Side-chain recognition between an antibody Fv and a Cx9C motif protein

The target is mitochondrial Cx9C motif-containing protein 4 from Agaricomycetes: MAASDDPPCQTEACSLHDCLKKNTYAPDKCDRHLRNLYDCCQRMYDQSGGKGESTACPMPQVVARWIKAHPRK

The starting binder is an antibody Fv: VH: EVQLVQSGAEVKKPGESLKISCKGSGYDYPYIAIGWVRQMPGKGLEWMGMIFLFVSFIFYSEKFKVQVTISADKSISTAYLQWSSLKASDTAMYYCARINLSRKQVSDYWGQGTLVTVSS VL: DIVMTQTPLSLSVTPGQPASISCRSSQSLVNDENNSGLHWYLQKPGQSPQLLIYEASNRFSGVPDRFSGSGSGTDFTLKISRVEAEDVGVYYCMQRTFIPFTFGQGTKVEIK

Predicted complex (target, then binder):
Amino acid sequence: MAASDDPPCQTEACSLHDCLKKNTYAPDKCDRHLRNLYDCCQRMYDQSGGKGESTACPMPQVVARWIKAHPRK
Amino acid sequence: EVQLVQSGAEVKKPGESLKISCKGSGYDYPYIAIGWVRQMPGKGLEWMGMIFLFVSFIFYSEKFKVQVTISADKSISTAYLQWSSLKASDTAMYYCARINLSRKQVSDYWGQGTLVTVSS
Amino acid sequence: DIVMTQTPLSLSVTPGQPASISCRSSQSLVNDENNSGLHWYLQKPGQSPQLLIYEASNRFSGVPDRFSGSGSGTDFTLKISRVEAEDVGVYYCMQRTFIPFTFGQGTKVEIK
């Protein structure tokens, strides 16, 4: 769904945006939403061979670095 | 080790476009925002808006929402403030500031300011 | 937008005397963690602003203890117990509990 959005990952971006707007004092409360967005962005990049783009997503290396530093457990 | 370096002073005429920059280092976290603050000559500080660098979310003060464009270059940790058509009333000092939105790390980093003068 | 109102707008103080600046918000600044997102800045002549007090009452690193902040909700006060020549400049309160962030008008502090 989300990686196939137009633009890709718009749903996840909107969820993170709403969370950050409500939690300006403690944005780490939005970590789950950030994770969801970056997972979506990574799927889009994987599915497009690194050539996909979305205004909702940072550059591929930023996403990859963050996911590598924050593995799922 | 975080340093915010702004582009140099500008002297422009009404109607011209302008894009000024704020470059920092050490931008590793998505919750770091670059804010823009205007100070008109002899006046106080006005918060214009901010951008989260790594997710490109932009939040504007309603006053500035249609007057300027805030943007960032995702690859080089640089934020921009841009006018499509300057007015004499845009004459001001413009500061960027790294806004740490986390209570876990309290910090205060401001750029040196960019003086923009718009006159006929 | 939340309006921040400072009083006074200008203050002339004899060196060594106390100074007090008030900041009032149009809405409560208390967040879900019972903190008020109210900060105090000093802009010395010709300089960028610098943080003095964060979350109403916490002194930032390196700020002399003659500066203190108090208040919660809508009413906040910055006090300087003994004003020194280096304290000259314009003091601003700023709220960041709610987007968009907003500054007070500033209070110019001078030595007479």

Binder residues are marked HC (heavy chain) or LC (light chain), and unmarked residues belong to the target. Numbering is sequential along each chain. All structures are computed, and every statement about binding is a prediction drawn from a modeled interface, with nothing measured.

The site is largely helical. The heavy chain meets a nonpolar surface that includes L16, L20, P27, L34 and Y38, while the light chain gathers around a loop bearing T24 and Y25. Target D28, K29 and R65 supply charges. Each step modifies the parent sequence, meaning the best design so far.

Step 1 combines HC Y31R and HC F59Y. In CDR-H1, HC Y31 lies against L20, P27, D28 and L34 and hydrogen-bonds to D31; in CDR-H2, HC F59 touches H17 and K21. The variant is far less likely to bind, by the model. No reliable pose emerges, though a charged arginine plausibly suits the leucines poorly.

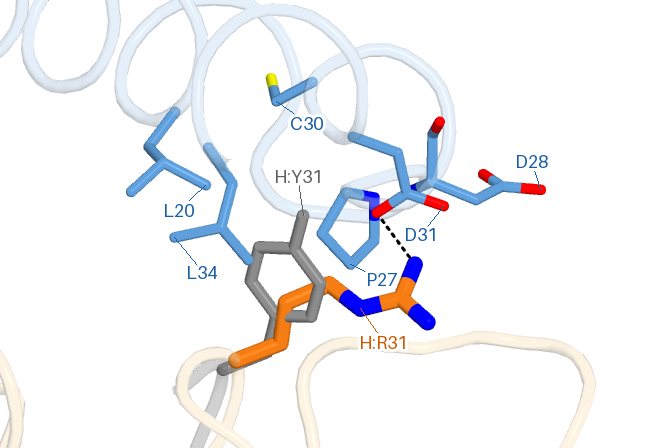
HC Y31R near L20, P27, D31 and L34, with the old side chain gray, the new one orange and target residues blue. Dashes in these pictures mark polar contacts in a single prediction; the text goes by what most predictions agree on, which may be fewer bonds.

Step 2 makes HC V55T in CDR-H2 and HC K104V in CDR-H3. The valine rests on Y38, and the lysine forms a salt bridge with target D28. This pair is computed to be strongly unfavorable, and the complex cannot be placed with confidence. Either the lost charge or a hydroxyl in nonpolar surroundings could be responsible.

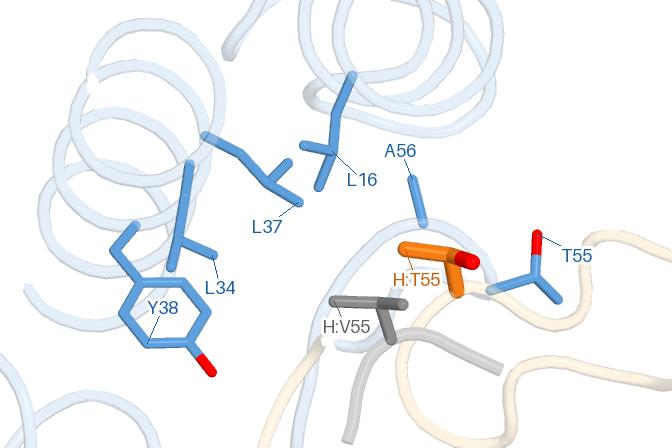
HC V55T among L16, L34, L37 and Y38.

Step 3 introduces HC R103P in CDR-H3 and LC S36N in CDR-L1. The arginine only grazes Y25, and the serine has no lasting contact. By the model, the variant is more likely to bind, and it becomes the parent sequence. HC P103 and LC N35 now pack against Y25, which LC N36 brushes. LC N31 trades packing for a hydrogen bond to the Y25 backbone, while LC D32 and LC E33 leave that residue. Proline may stiffen its loop while offering the ring a nonpolar face.

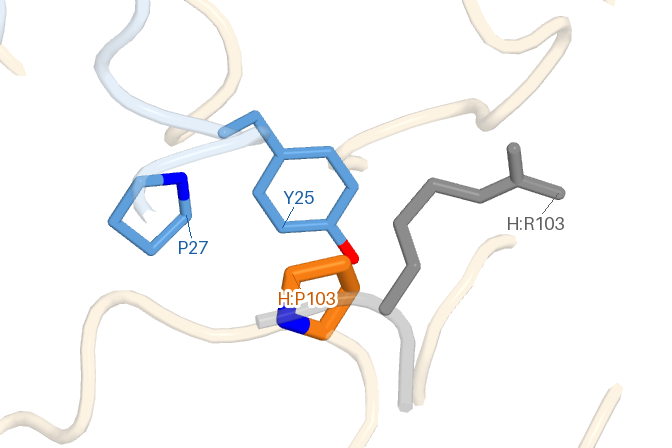
HC R103P beside Y25 and P27.

Step 4 pairs HC D28I with HC L101M. In the parent sequence, the CDR-H1 aspartate forms a salt bridge with R65 and the CDR-H3 leucine covers P27. The computed effect is strongly unfavorable. Isoleucine hardly reaches R65, methionine shifts to T24, and hydrogen bonds to the P27 and Y25 backbones disappear, as does a salt bridge from LC D32 to K29. The lost polar pairings probably outweigh the new packing.

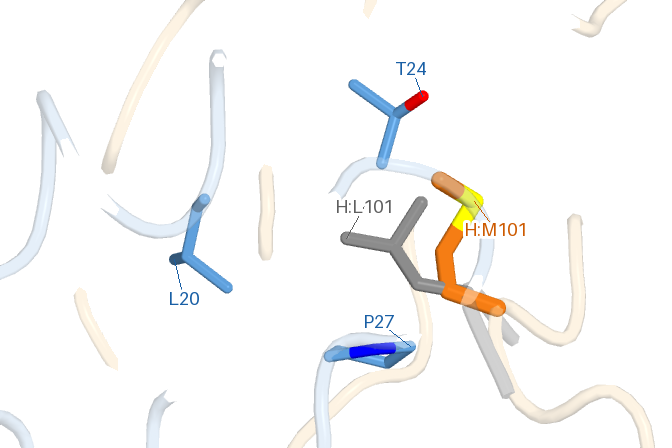
HC L101M with L20, T24 and P27.

Step 5 tests HC Y31T and LC E55D. The tyrosine spans L20, P27 and L34 and hydrogen-bonds to P27 and D31, while the CDR-L2 glutamate hydrogen-bonds to Y25. The model makes binding far less likely and gives no dependable structure. Both replacements are shorter and may fail to reach their partners.

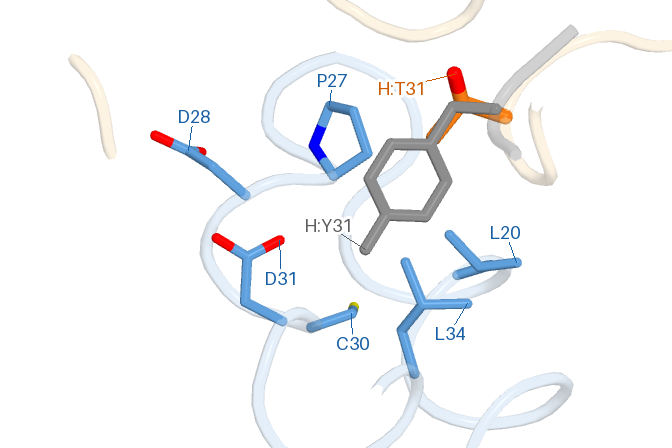
HC Y31T near L20, P27, D31 and L34.

Step 6 alters neighbors in CDR-H2 with HC S56P and HC F57L. The serine hydrogen-bonds to the T55 backbone, and the phenylalanine lies along A13, L16, H17 and L20. Together the substitutions are computed to be favorable, and both are carried forward. Proline packs against L37 and A56, leucine retains only L16 and H17, and the HC F54 backbone bonds to Y38, although HC Y31 loses its bonds to the target backbone. The proline's packing and rigidity may more than offset the smaller leucine.

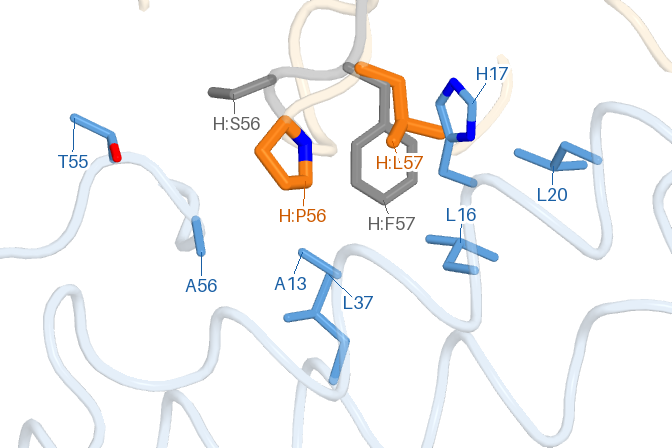
HC F57L and HC S56P with L16, H17, L37 and A56.

Step 7 brings in HC D28Y, at the aspartate paired with R65, and HC L57H, at the leucine on L16 and H17. Binding is far less likely, by the model. Yet the tyrosine hydrogen-bonds to Y38 and touches V62 and W66, and the histidine keeps the packing while bonding to the A13 and H17 backbones. These additions apparently cannot repay a lost salt bridge and the burial of a polar ring.

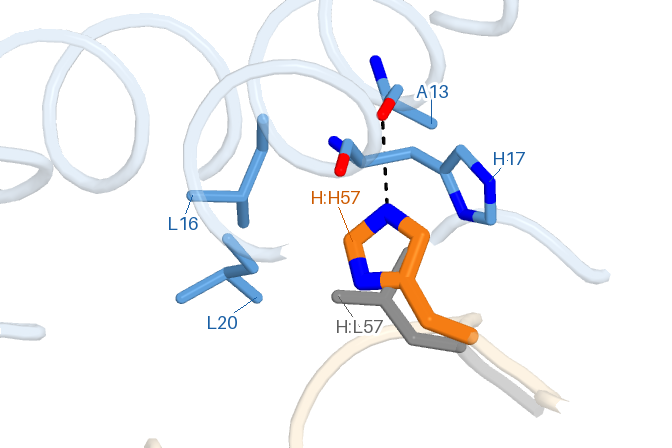
HC L57H against A13, L16, H17 and L20.

Step 8 joins HC Y31M to LC N35F. The tyrosine contacts L20, P27, L34 and D31, and the CDR-L1 asparagine leans on Y25. The combination is computed to be very unfavorable. Without a trustworthy pose the cause is uncertain, but methionine lacks the flat ring and hydroxyl, and phenylalanine may crowd Y25.

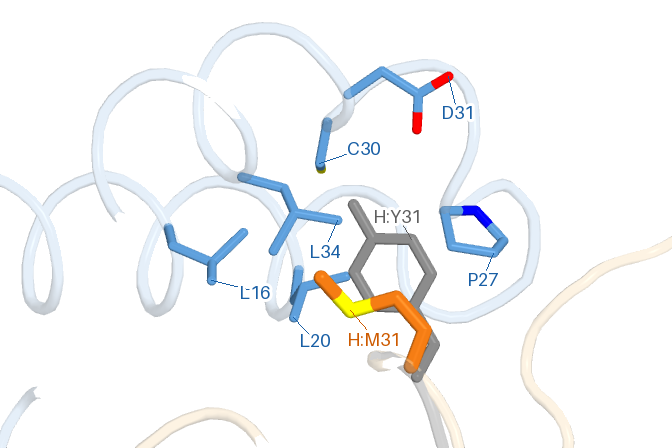
HC Y31M near L20, P27, D31 and L34.

Step 9 makes HC P103R, where proline meets Y25, and LC I99W, where a CDR-L3 isoleucine meets T24. The model finds this variant less likely to bind. Arginine still packs against Y25, but LC N35 no longer does, and tryptophan only skims K21 and T24. The indole may be too bulky, and CDR-H3 may also be looser.

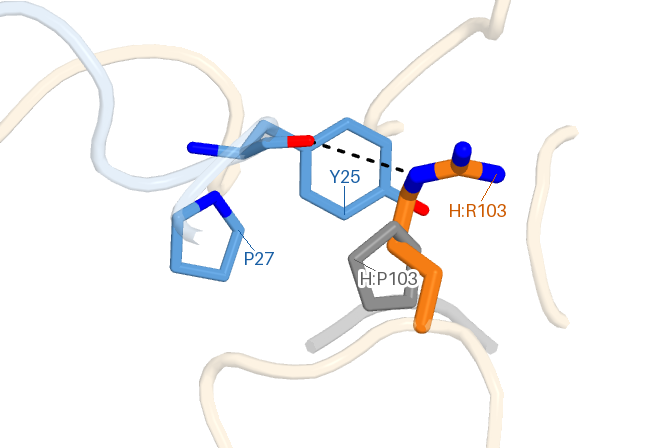
HC P103R beside Y25 and P27.

Step 10 changes CDR-L1 through LC N31D and LC G37L. The asparagine bonds to the Y25 backbone, and the glycine scarcely touches Y25. The result is computed to be strongly unfavorable. Both new side chains and LC D32 pack against Y25, but the LC N35 contact, the LC E55 hydrogen bond and the HC K104 salt bridge are lost. Added bulk or charge seems to displace established partners.

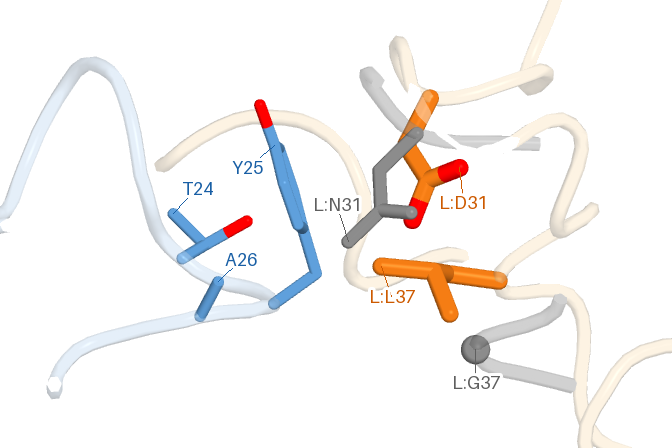
LC N31D and LC G37L around T24, Y25 and A26.

Step 11 replaces two residues that pack against Y25, through LC N35S and, in CDR-L3, LC R96L. By the model, binding becomes less likely. Neither replacement makes more than glancing contact. LC H39 moves onto Y25, HC S102 takes over from HC L101 at P27, and HC P56 leaves L37. The shorter side chains probably enclose Y25 less well.

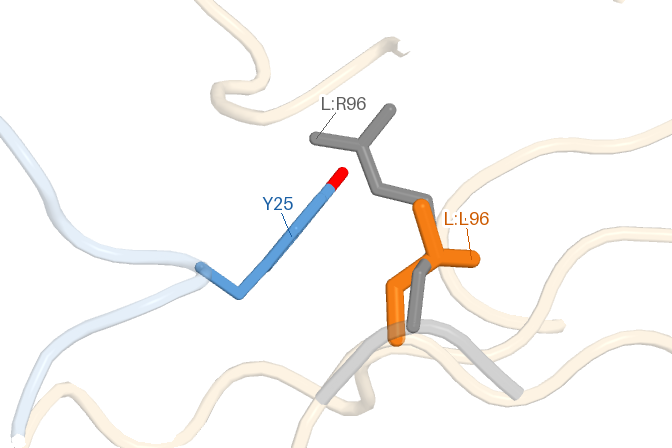
LC R96L next to Y25.

Step 12 combines HC L57F with LC D32S. The leucine touches L16 and H17, while the CDR-L1 aspartate just reaches K29. This pair is computed to be favorable and enters the parent sequence. Phenylalanine again covers A13 and L20 as well, and serine stays marginal. HC Y31 gains L16 but loses its bond to D31, HC P56 leaves L37, and framework HC K74 releases the C57 backbone. Broader aromatic packing is a plausible reason, though neither substitution is tested alone.

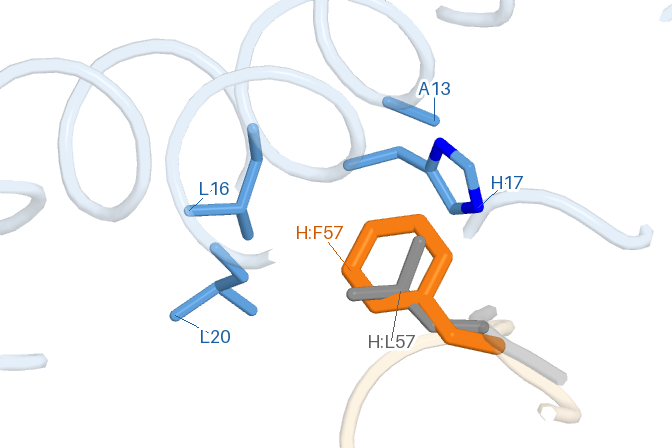
HC L57F against A13, L16, H17 and L20.

Step 13 applies HC Y31M and HC K104H. The tyrosine now contacts L16, L20, P27 and L34, and the lysine pairs with target D28. The variant is much less likely to bind, by the model. Methionine keeps only L20 and histidine has no stable partner, although HC P103 gains P27. Thinner packing and the missing charge pair may both contribute.

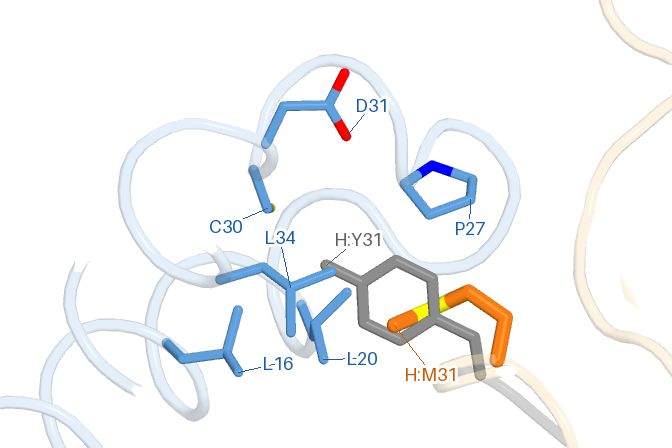
HC Y31M among L16, L20, P27 and L34.

Step 14 makes HC P30L and LC N31F. The CDR-H1 proline sits against L34, Y38 and W66, and the asparagine lightly touches Y25 and A26. The computed change is very unfavorable. Phenylalanine packs against Y25, but leucine holds only W66. Despite some gains at L20 and D31, the R65 salt bridge and the HC F54 contact with V62 disappear, suggesting that the heavy chain settles differently.

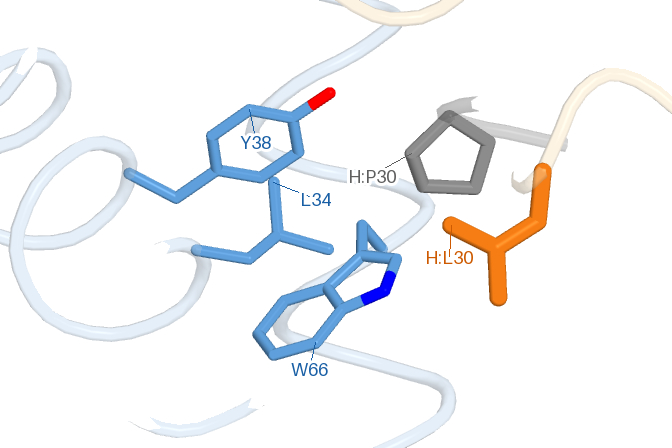
HC P30L with L34, Y38 and W66.

Step 15 couples HC Y31E, at the tyrosine on L16, L20, P27 and L34, with HC F59Y, at the phenylalanine on H17 and K21. The model rates binding far less likely and yields no convincing pose. A carboxylate would probably be poorly accommodated among leucines and near D31.

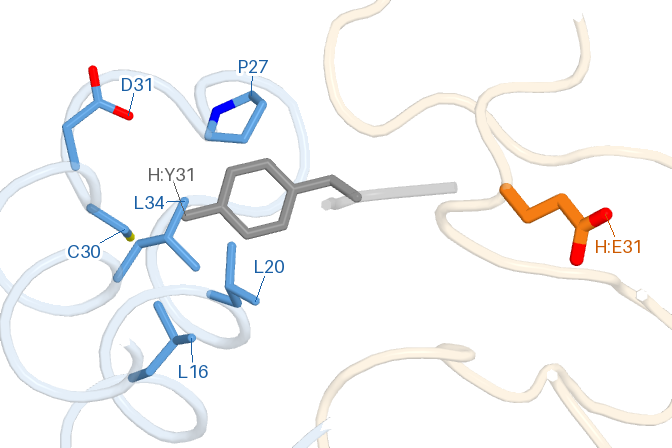
HC Y31E, laid onto the pose of the parent sequence, near L16, L20, P27, D31 and L34.

The best design is that of step 12, which carries HC S56P, HC R103P, LC D32S and LC S36N. Its interface is confidently predicted, and by the model it is far more likely to bind than the starting Fv.

Its sequence is: VH: EVQLVQSGAEVKKPGESLKISCKGSGYDYPYIAIGWVRQMPGKGLEWMGMIFLFVPFIFYSEKFKVQVTISADKSISTAYLQWSSLKASDTAMYYCARINLSPKQVSDYWGQGTLVTVSS VL: DIVMTQTPLSLSVTPGQPASISCRSSQSLVNSENNNGLHWYLQKPGQSPQLLIYEASNRFSGVPDRFSGSGSGTDFTLKISRVEAEDVGVYYCMQRTFIPFTFGQGTKVEIK

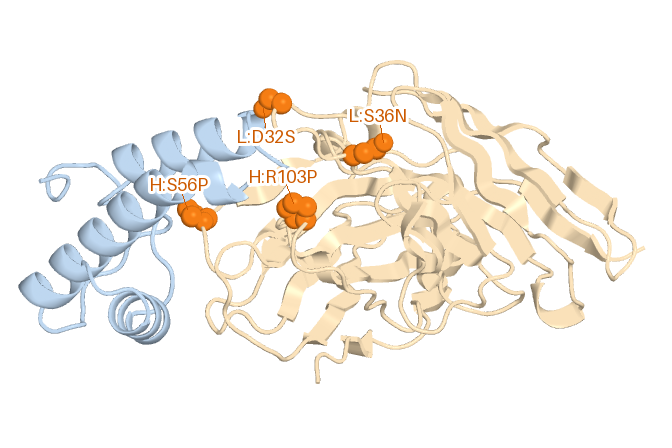
The whole final complex, with the target pale blue, the binder pale orange and side chains that differ from the start as orange spheres.

The predictions favor aromatic rings on the target's helical surface: tyrosine at HC 31 over L16, L20, P27 and L34, and phenylalanine at HC 57 along A13 to L20, where leucine also appears tolerated. Every variant lacking HC Y31 is computed to be far less favorable, although each carries a second substitution. Compact prolines appear to suit HC 30, HC 56 and HC 103. Two salt bridges, HC D28 to R65 and HC K104 to target D28, are worth preserving, since losing either accompanies a large predicted decline.

At the target's loop, the model prefers Y25 enclosed by HC P103, LC N35, LC E55 and LC R96, with LC I99 and LC F101 against T24. The predictions argue against bulky additions to CDR-L1, shortening the partners of Y25, and placing charged or small polar side chains on the nonpolar surface. Extra contacts bring no predicted benefit here when they come at the cost of either heavy-chain salt bridge.